# Fitting an antibody to a DUF1832 protein

Our surface was a patch of helices and neighbouring loops on a DUF1832 domain-containing protein from Bacillales. It mixed histidines and charged side chains with exposed leucines and a glycine-proline bend, and an antibody Fv covered it with both chains.

Target sequence: MSNRRMNLSEEGKKILDLIVEILEVERPMAVKVALAKGISVSNGPVLETFSNSKNKWTIPDNIIKDKEYLLFKHLILNEVQKPLDEEHLHQHMLLFIEKGLHTLKHEYEGKTSLEDFRLSIL

Starting antibody: VH: QVQLQQSGAELSKPGASVKMSCKASGYTFTYDAMHWIKQRPGQGLEWIGYINPYNGNTEYNQNFKDKATLTADKSSSTAYMELSSLTSEDSAVYYCARADYALGYWGQGTTLTVSS VL: DIQLTQSPSSLAVSAGDNVTMSCKSSQSLYNDNKDINALAWYQQKPGQSPKLLIYWATLQYSGVPDRFTGSGSGTDFTLTISRVQVEDLAIYYCHQLLSGFTFGGGTKLEIK

However believable they seem, all the structures and binding effects here were computed, not measured. Numbering runs sequentially along each chain. Antibody residues are marked heavy or light, and all others belong to the target. Each variant was built on, and compared with, the best so far, which we will call the working design.

## 1. Heavy Y101S and light N33A

We begin with two shortened side chains. Heavy Tyr101, in CDR-H3, lay against the target's Gly44 and Pro45, while light Asn33, in CDR-L1, made a backbone hydrogen bond to Asn52.

The pair was predicted to destabilize the complex. No reliable pose emerged, and although losing the ring's packing was a plausible cause, the two effects could not be separated.

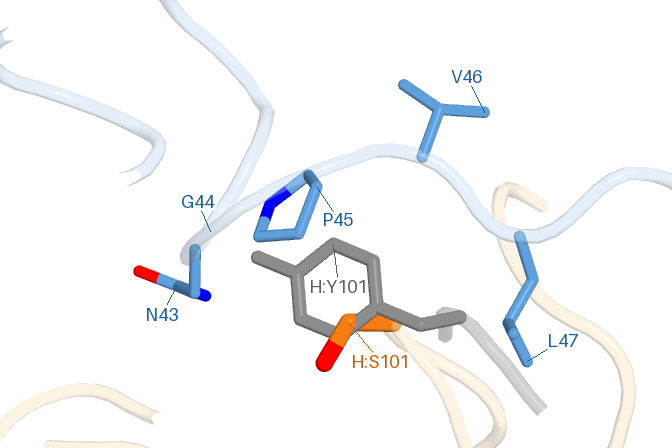
Heavy Y101S near Gly44 and Pro45, with the old side chain gray, the new one orange and target residues blue. Each close-up shows one of several predicted models, with close polar atoms joined by dashes; a bond that most other predictions lack is treated as absent in the text.

## 2. Heavy Y101E

Here the ring on Gly44 and Pro45 gave way to glutamate, with nothing else changed. This swap was predicted to destabilize the complex, and its contacts were uncertain. A flexible acid was probably a poor substitute for a flat aromatic face against proline.

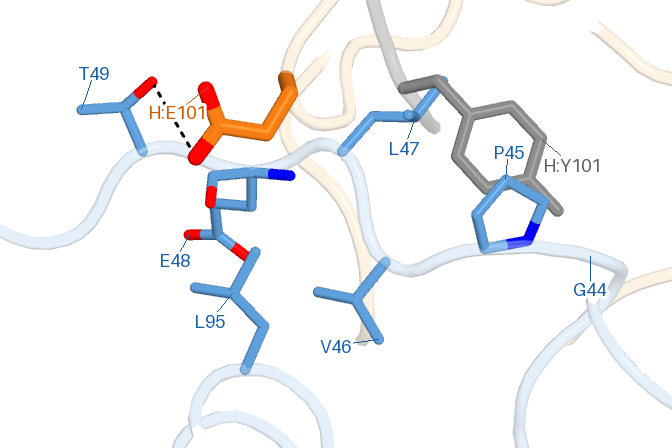
Heavy Y101E beside the target's Gly44, Pro45 and Glu48.

## 3. Heavy Y54M and light D32L

Over in CDR-H2, heavy Tyr54 rested on His106 and hydrogen-bonded to Glu109, whereas light Asp32 only grazed Asn52. The prediction was a destabilized complex, without a dependable pose. Methionine has neither ring nor hydroxyl, which may have mattered, though the light swap could also have contributed.

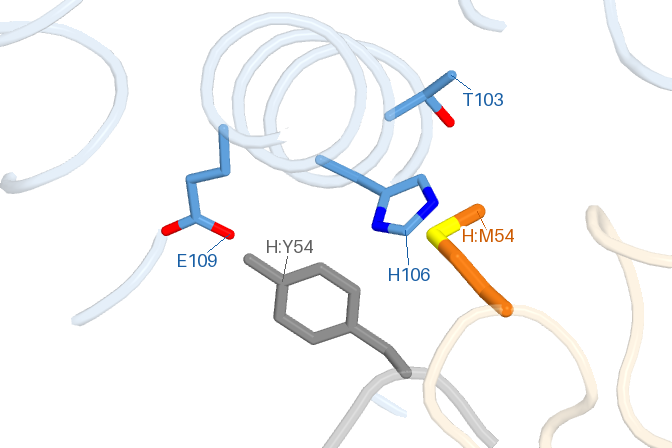
Heavy Y54M with the target's Thr103, His106 and Glu109.

## 4. Light Y55W

Light Tyr55, a framework residue, both packed against His92 and hydrogen-bonded to it. Enlarging it to tryptophan was predicted to destabilize the complex. The new contacts could not be established, but the bulkier ring may have been unable to reproduce the hydroxyl's bond.

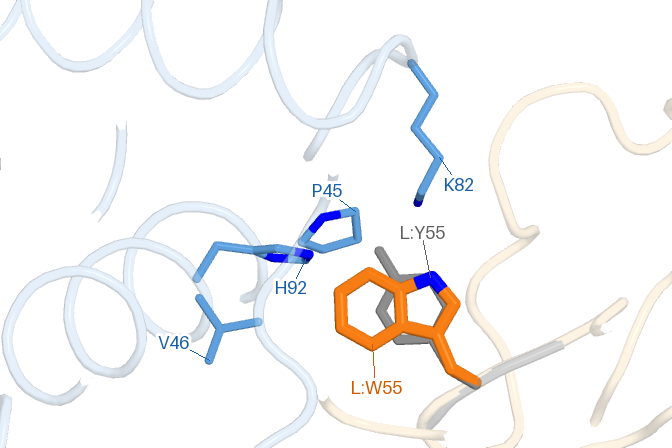
Light Y55W, overlaid on the working design's pose, near the target's Lys82 and His92.

## 5. Light I36F

In CDR-L1, light Ile36 sat against Gln91, and phenylalanine kept the position nonpolar while changing its shape. The modelled complex was destabilized. With no trustworthy pose, we can only suspect that a rigid ring fitted poorly where a compact, branched side chain had been.

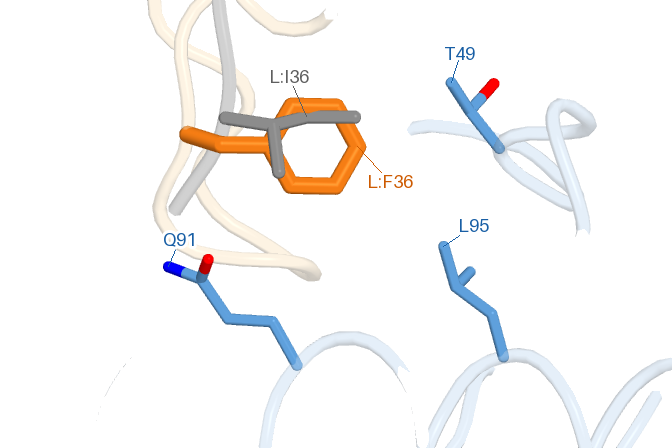
Light I36F among the target's Thr49, Gln91 and Leu95.

## 6. Light Y55R

Now back to the light tyrosine on His92, this time exchanged for arginine. The swap was predicted to destabilize the complex and left the pose unresolved. Possibly the ring was missed, and a positive charge was unwelcome near Lys82.

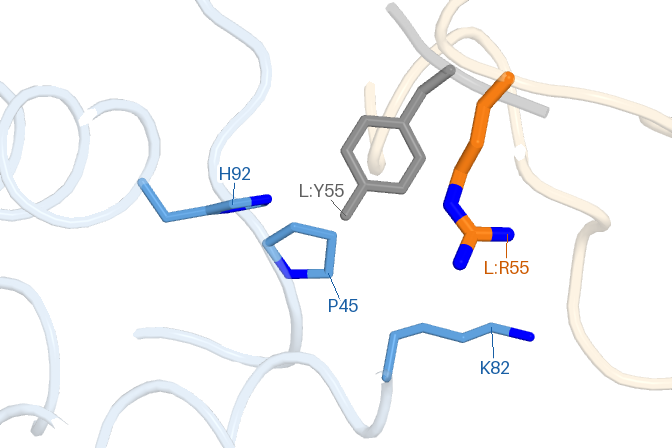
Light Y55R with the target's Pro45, Lys82 and His92.

## 7. Heavy T30Q/D32E/D100M and light Y55L

Heavy Thr30 brushed His106, and heavy Asp100 skimmed Asn43, Pro45 and Leu47. The other two were more engaged: heavy Asp32 formed a salt bridge with Lys99, and light Tyr55 held His92.

Together the four swaps were predicted to destabilize the complex. Leucine could not have kept the side-chain hydrogen bond to His92, but without a clear pose no single cause could be assigned.

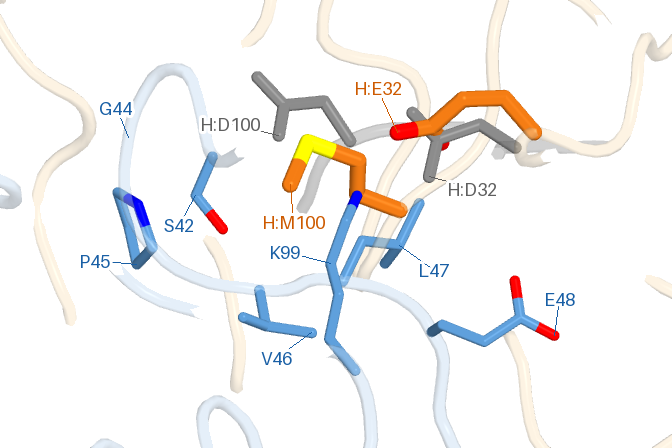
Heavy D32E/D100M, overlaid on the working design's pose, near the target's Pro45, Leu47 and Lys99.

## 8. Heavy D32N

This CDR-H1 swap kept the shape of heavy Asp32 but removed the charge that paired with Lys99. It was predicted to stabilize the complex greatly, and the variant became the working design.

Heavy Asn32 made only glancing contact with Asn43, Gly44 and Leu47. Heavy Tyr101 gained packing on Leu95 as light Lys34 lost it, and heavy Tyr31 lost its hydrogen bond to Glu107. These contacts hardly explained so large a gain. Perhaps a neutral amide was easier to shield from water beside the target's loop.

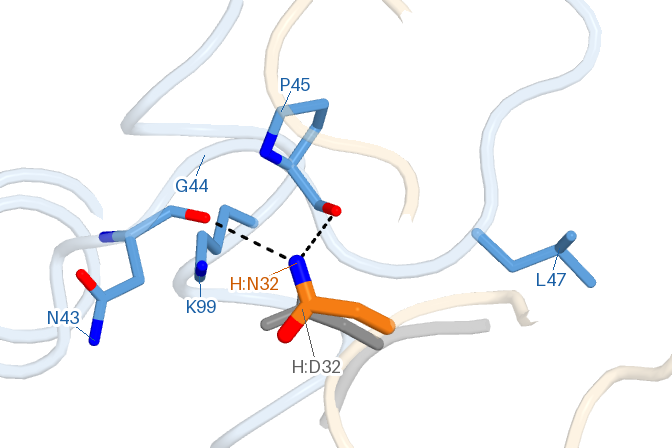
Heavy D32N with the target's Asn43, Gly44, Leu47 and Lys99.

## 9. Heavy T30A/D100L and light D35P/F101W

In the new working design, heavy Thr30 just reached His106, and heavy Asp100 grazed Asn43 and Gly44. Light Asp35 made a backbone hydrogen bond to Gln91 but lay near the like-charged Glu87, while light Phe101, in CDR-L3, leaned on Thr49.

This combination was predicted to destabilize the complex severely, and no credible pose remained. Proline restricts the backbone and lacks an amide hydrogen, so it may have distorted CDR-L1, although any of the four swaps could have been responsible.

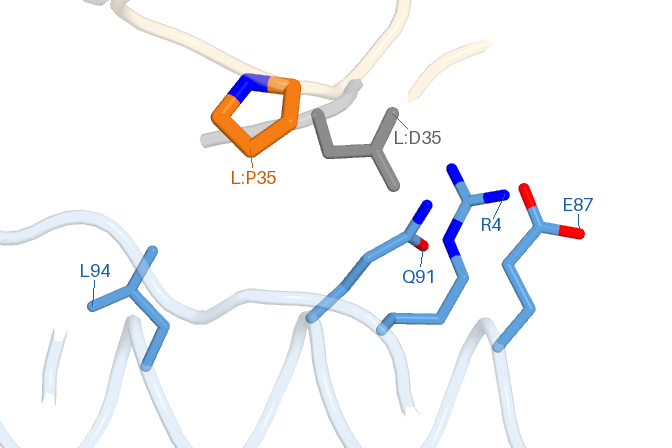
Light D35P, overlaid on the working design's pose, near the target's Arg4, Glu87 and Gln91.

## 10. Light Y30D/Y55G

Two rings were removed at once. Light Tyr30 scarcely met Asn52, while light Tyr55 packed against His92 and now hydrogen-bonded to both it and Lys82.

A strongly destabilized complex was predicted, with its geometry in doubt. Glycine would have surrendered those side-chain contacts and might have loosened the framework, but the added charge in CDR-L1 was also a suspect.

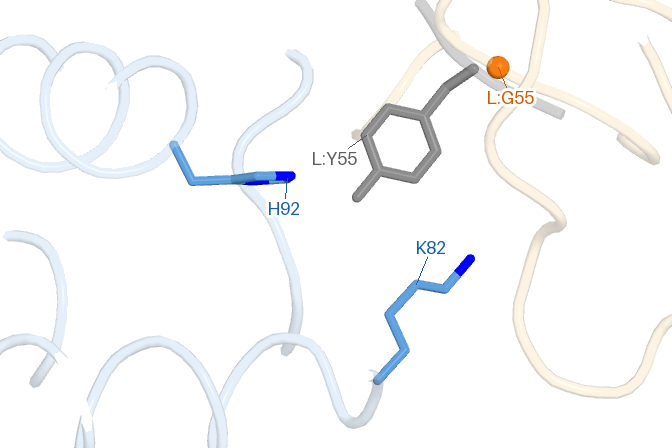
Light Y55G beside the target's Lys82 and His92.

## 11. Heavy A99S/D100N and light L59Y/L97A

Three of these residues made only faint contact: heavy Ala99 with Pro45, heavy Asp100 with Asn43 and Gly44, and light Leu97 with Thr49 and Phe50. Light Leu59, in CDR-L2, nestled against Lys82 and His88.

The swaps were predicted to destabilize the complex markedly. No reliable pose showed why, though crowding by the tyrosine or altered support for the CDR3 loops was conceivable.

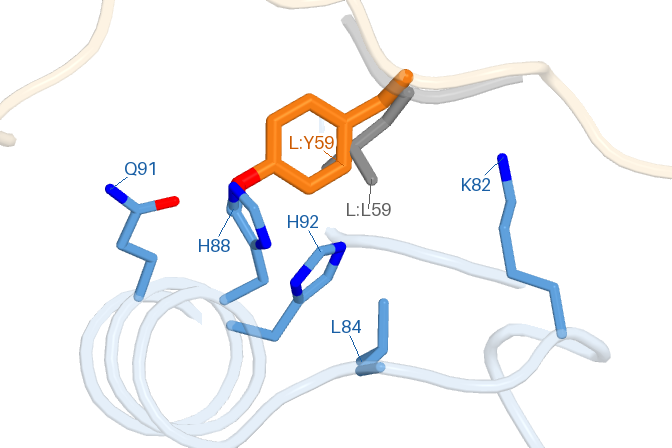
Light L59Y near the target's Lys82, Leu84 and His88.

## 12. Light K34Y/Y55A

Light Lys34 lay along Glu48 and Phe50 and formed a salt bridge with Glu98. It became tyrosine, while light Tyr55, the partner of Lys82 and His92, shrank to alanine. The pair was predicted to stabilize the complex, and both swaps entered the working design.

Light Tyr34 packed against Leu47, Leu94, Leu95 and Glu98, whereas light Ala55 made no lasting contact. Heavy Tyr50 and heavy Asn52 settled on Glu48, and heavy Tyr31 regained its bond to Glu107. Meanwhile heavy Tyr101 left Leu95, and light Leu59 left Lys82. Covering the leucine patch plausibly outweighed the losses, though neither swap was tried alone.

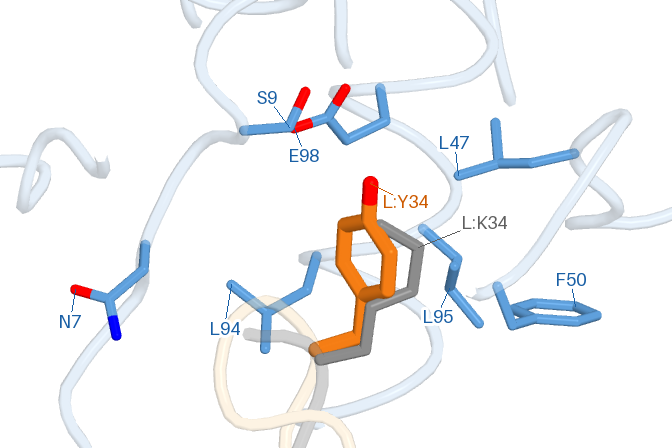
Light K34Y with the target's Leu47, Leu94, Leu95 and Glu98.

## 13. Light T58V

Light Thr58, in CDR-L2, hydrogen-bonded to His88, and valine replaced its hydroxyl with a methyl group. That was predicted to destabilize the complex. Light Val58 only brushed His88, and light Asp32 lost a backbone hydrogen bond to Asn7. The likely cost was giving up polar bonds with little packing in return.

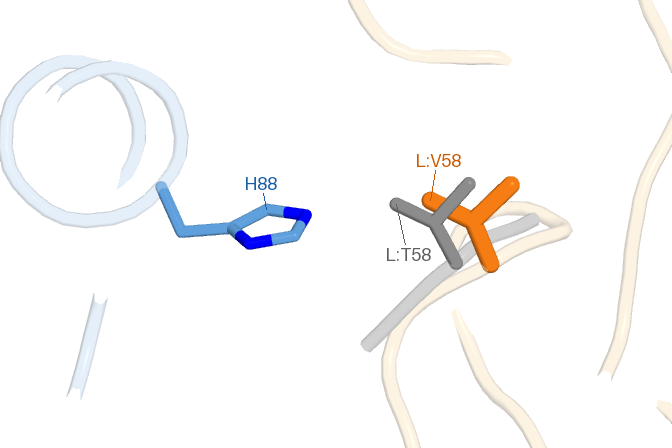
Light T58V beside the target's His88.

## 14. Light N33L/D35G/A55Y/T58V

Light Asn33 hydrogen-bonded to the backbones of Leu8 and Ser53 and rested on Lys56. Light Asp35 had a salt bridge to Arg4 and its backbone bond to Gln91. Light Ala55 had no steady partner, and light Thr58 bonded to His88. Changing all four was predicted to stabilize the complex, and the set was kept.

Light Leu33 packed across Asn7, Leu8, Ser9 and Lys56, with a backbone bond to Asn7. Light Gly35 preserved the Gln91 bond, the restored light Tyr55 recovered its packing and bond with His92, and light Val58 now pressed on His88. Heavy Arg98 engaged Asn43, and heavy Tyr101 traded a bond to His92 for packing on Gly44. Light Asn31 lost its packing on Asn52, and light Asp32 its bond to Asn7.

Broader packing probably helped, but no swap could claim the credit. Light T58V, unfavorable alone, may have suited its new surroundings or simply been carried by the others.

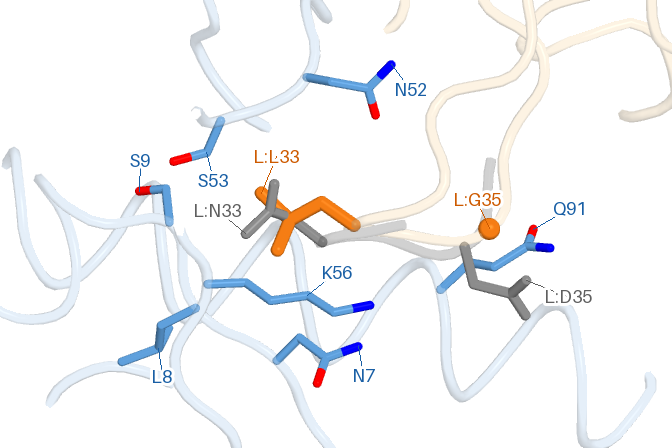
Light N33L/D35G near the target's Asn7, Leu8, Ser9, Lys56 and Gln91.

## What the predictions favored

That variant was the best overall, with a predicted complex far more stable than the starting one. It carried heavy D32N and light N33L/K34Y/D35G/T58V.

Final antibody: VH: QVQLQQSGAELSKPGASVKMSCKASGYTFTYNAMHWIKQRPGQGLEWIGYINPYNGNTEYNQNFKDKATLTADKSSSTAYMELSSLTSEDSAVYYCARADYALGYWGQGTTLTVSS VL: DIQLTQSPSSLAVSAGDNVTMSCKSSQSLYNDLYGINALAWYQQKPGQSPKLLIYWAVLQYSGVPDRFTGSGSGTDFTLTISRVQVEDLAIYYCHQLLSGFTFGGGTKLEIK

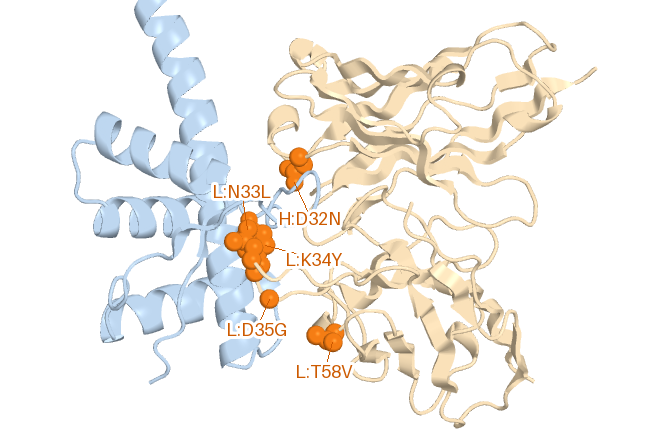
The whole final complex, with the target pale blue, the antibody pale orange and side chains that differ from the start as orange spheres.

Aromatic residues carried much of the modelled interface. Heavy Tyr101 covered Gly44 and Pro45 and reached Val80, His92 and Phe96, while light Trp56 spanned Pro45, Phe50 and the helix around His92. Heavy Tyr31, heavy Tyr50 and heavy Tyr54 each combined packing with a hydrogen bond to a target glutamate.

The predictions favored a neutral amide at heavy 32, the only gain traced to a single swap. In combinations, they favored tyrosine at light 34 over the leucine patch, leucine at light 33 against the target's strand, and glycine at light 35. Tyrosine suited light 55, although alanine was tolerated alongside light K34Y.

They argued against small or acidic replacements at heavy 101, phenylalanine at light 36, tryptophan or arginine at light 55, and removing the light Thr58 hydroxyl on its own. The starting salt bridges to Arg4, Glu98 and Lys99 were all given up along the way: on this surface, the predictions favored well-fitted packing supported by hydrogen bonds.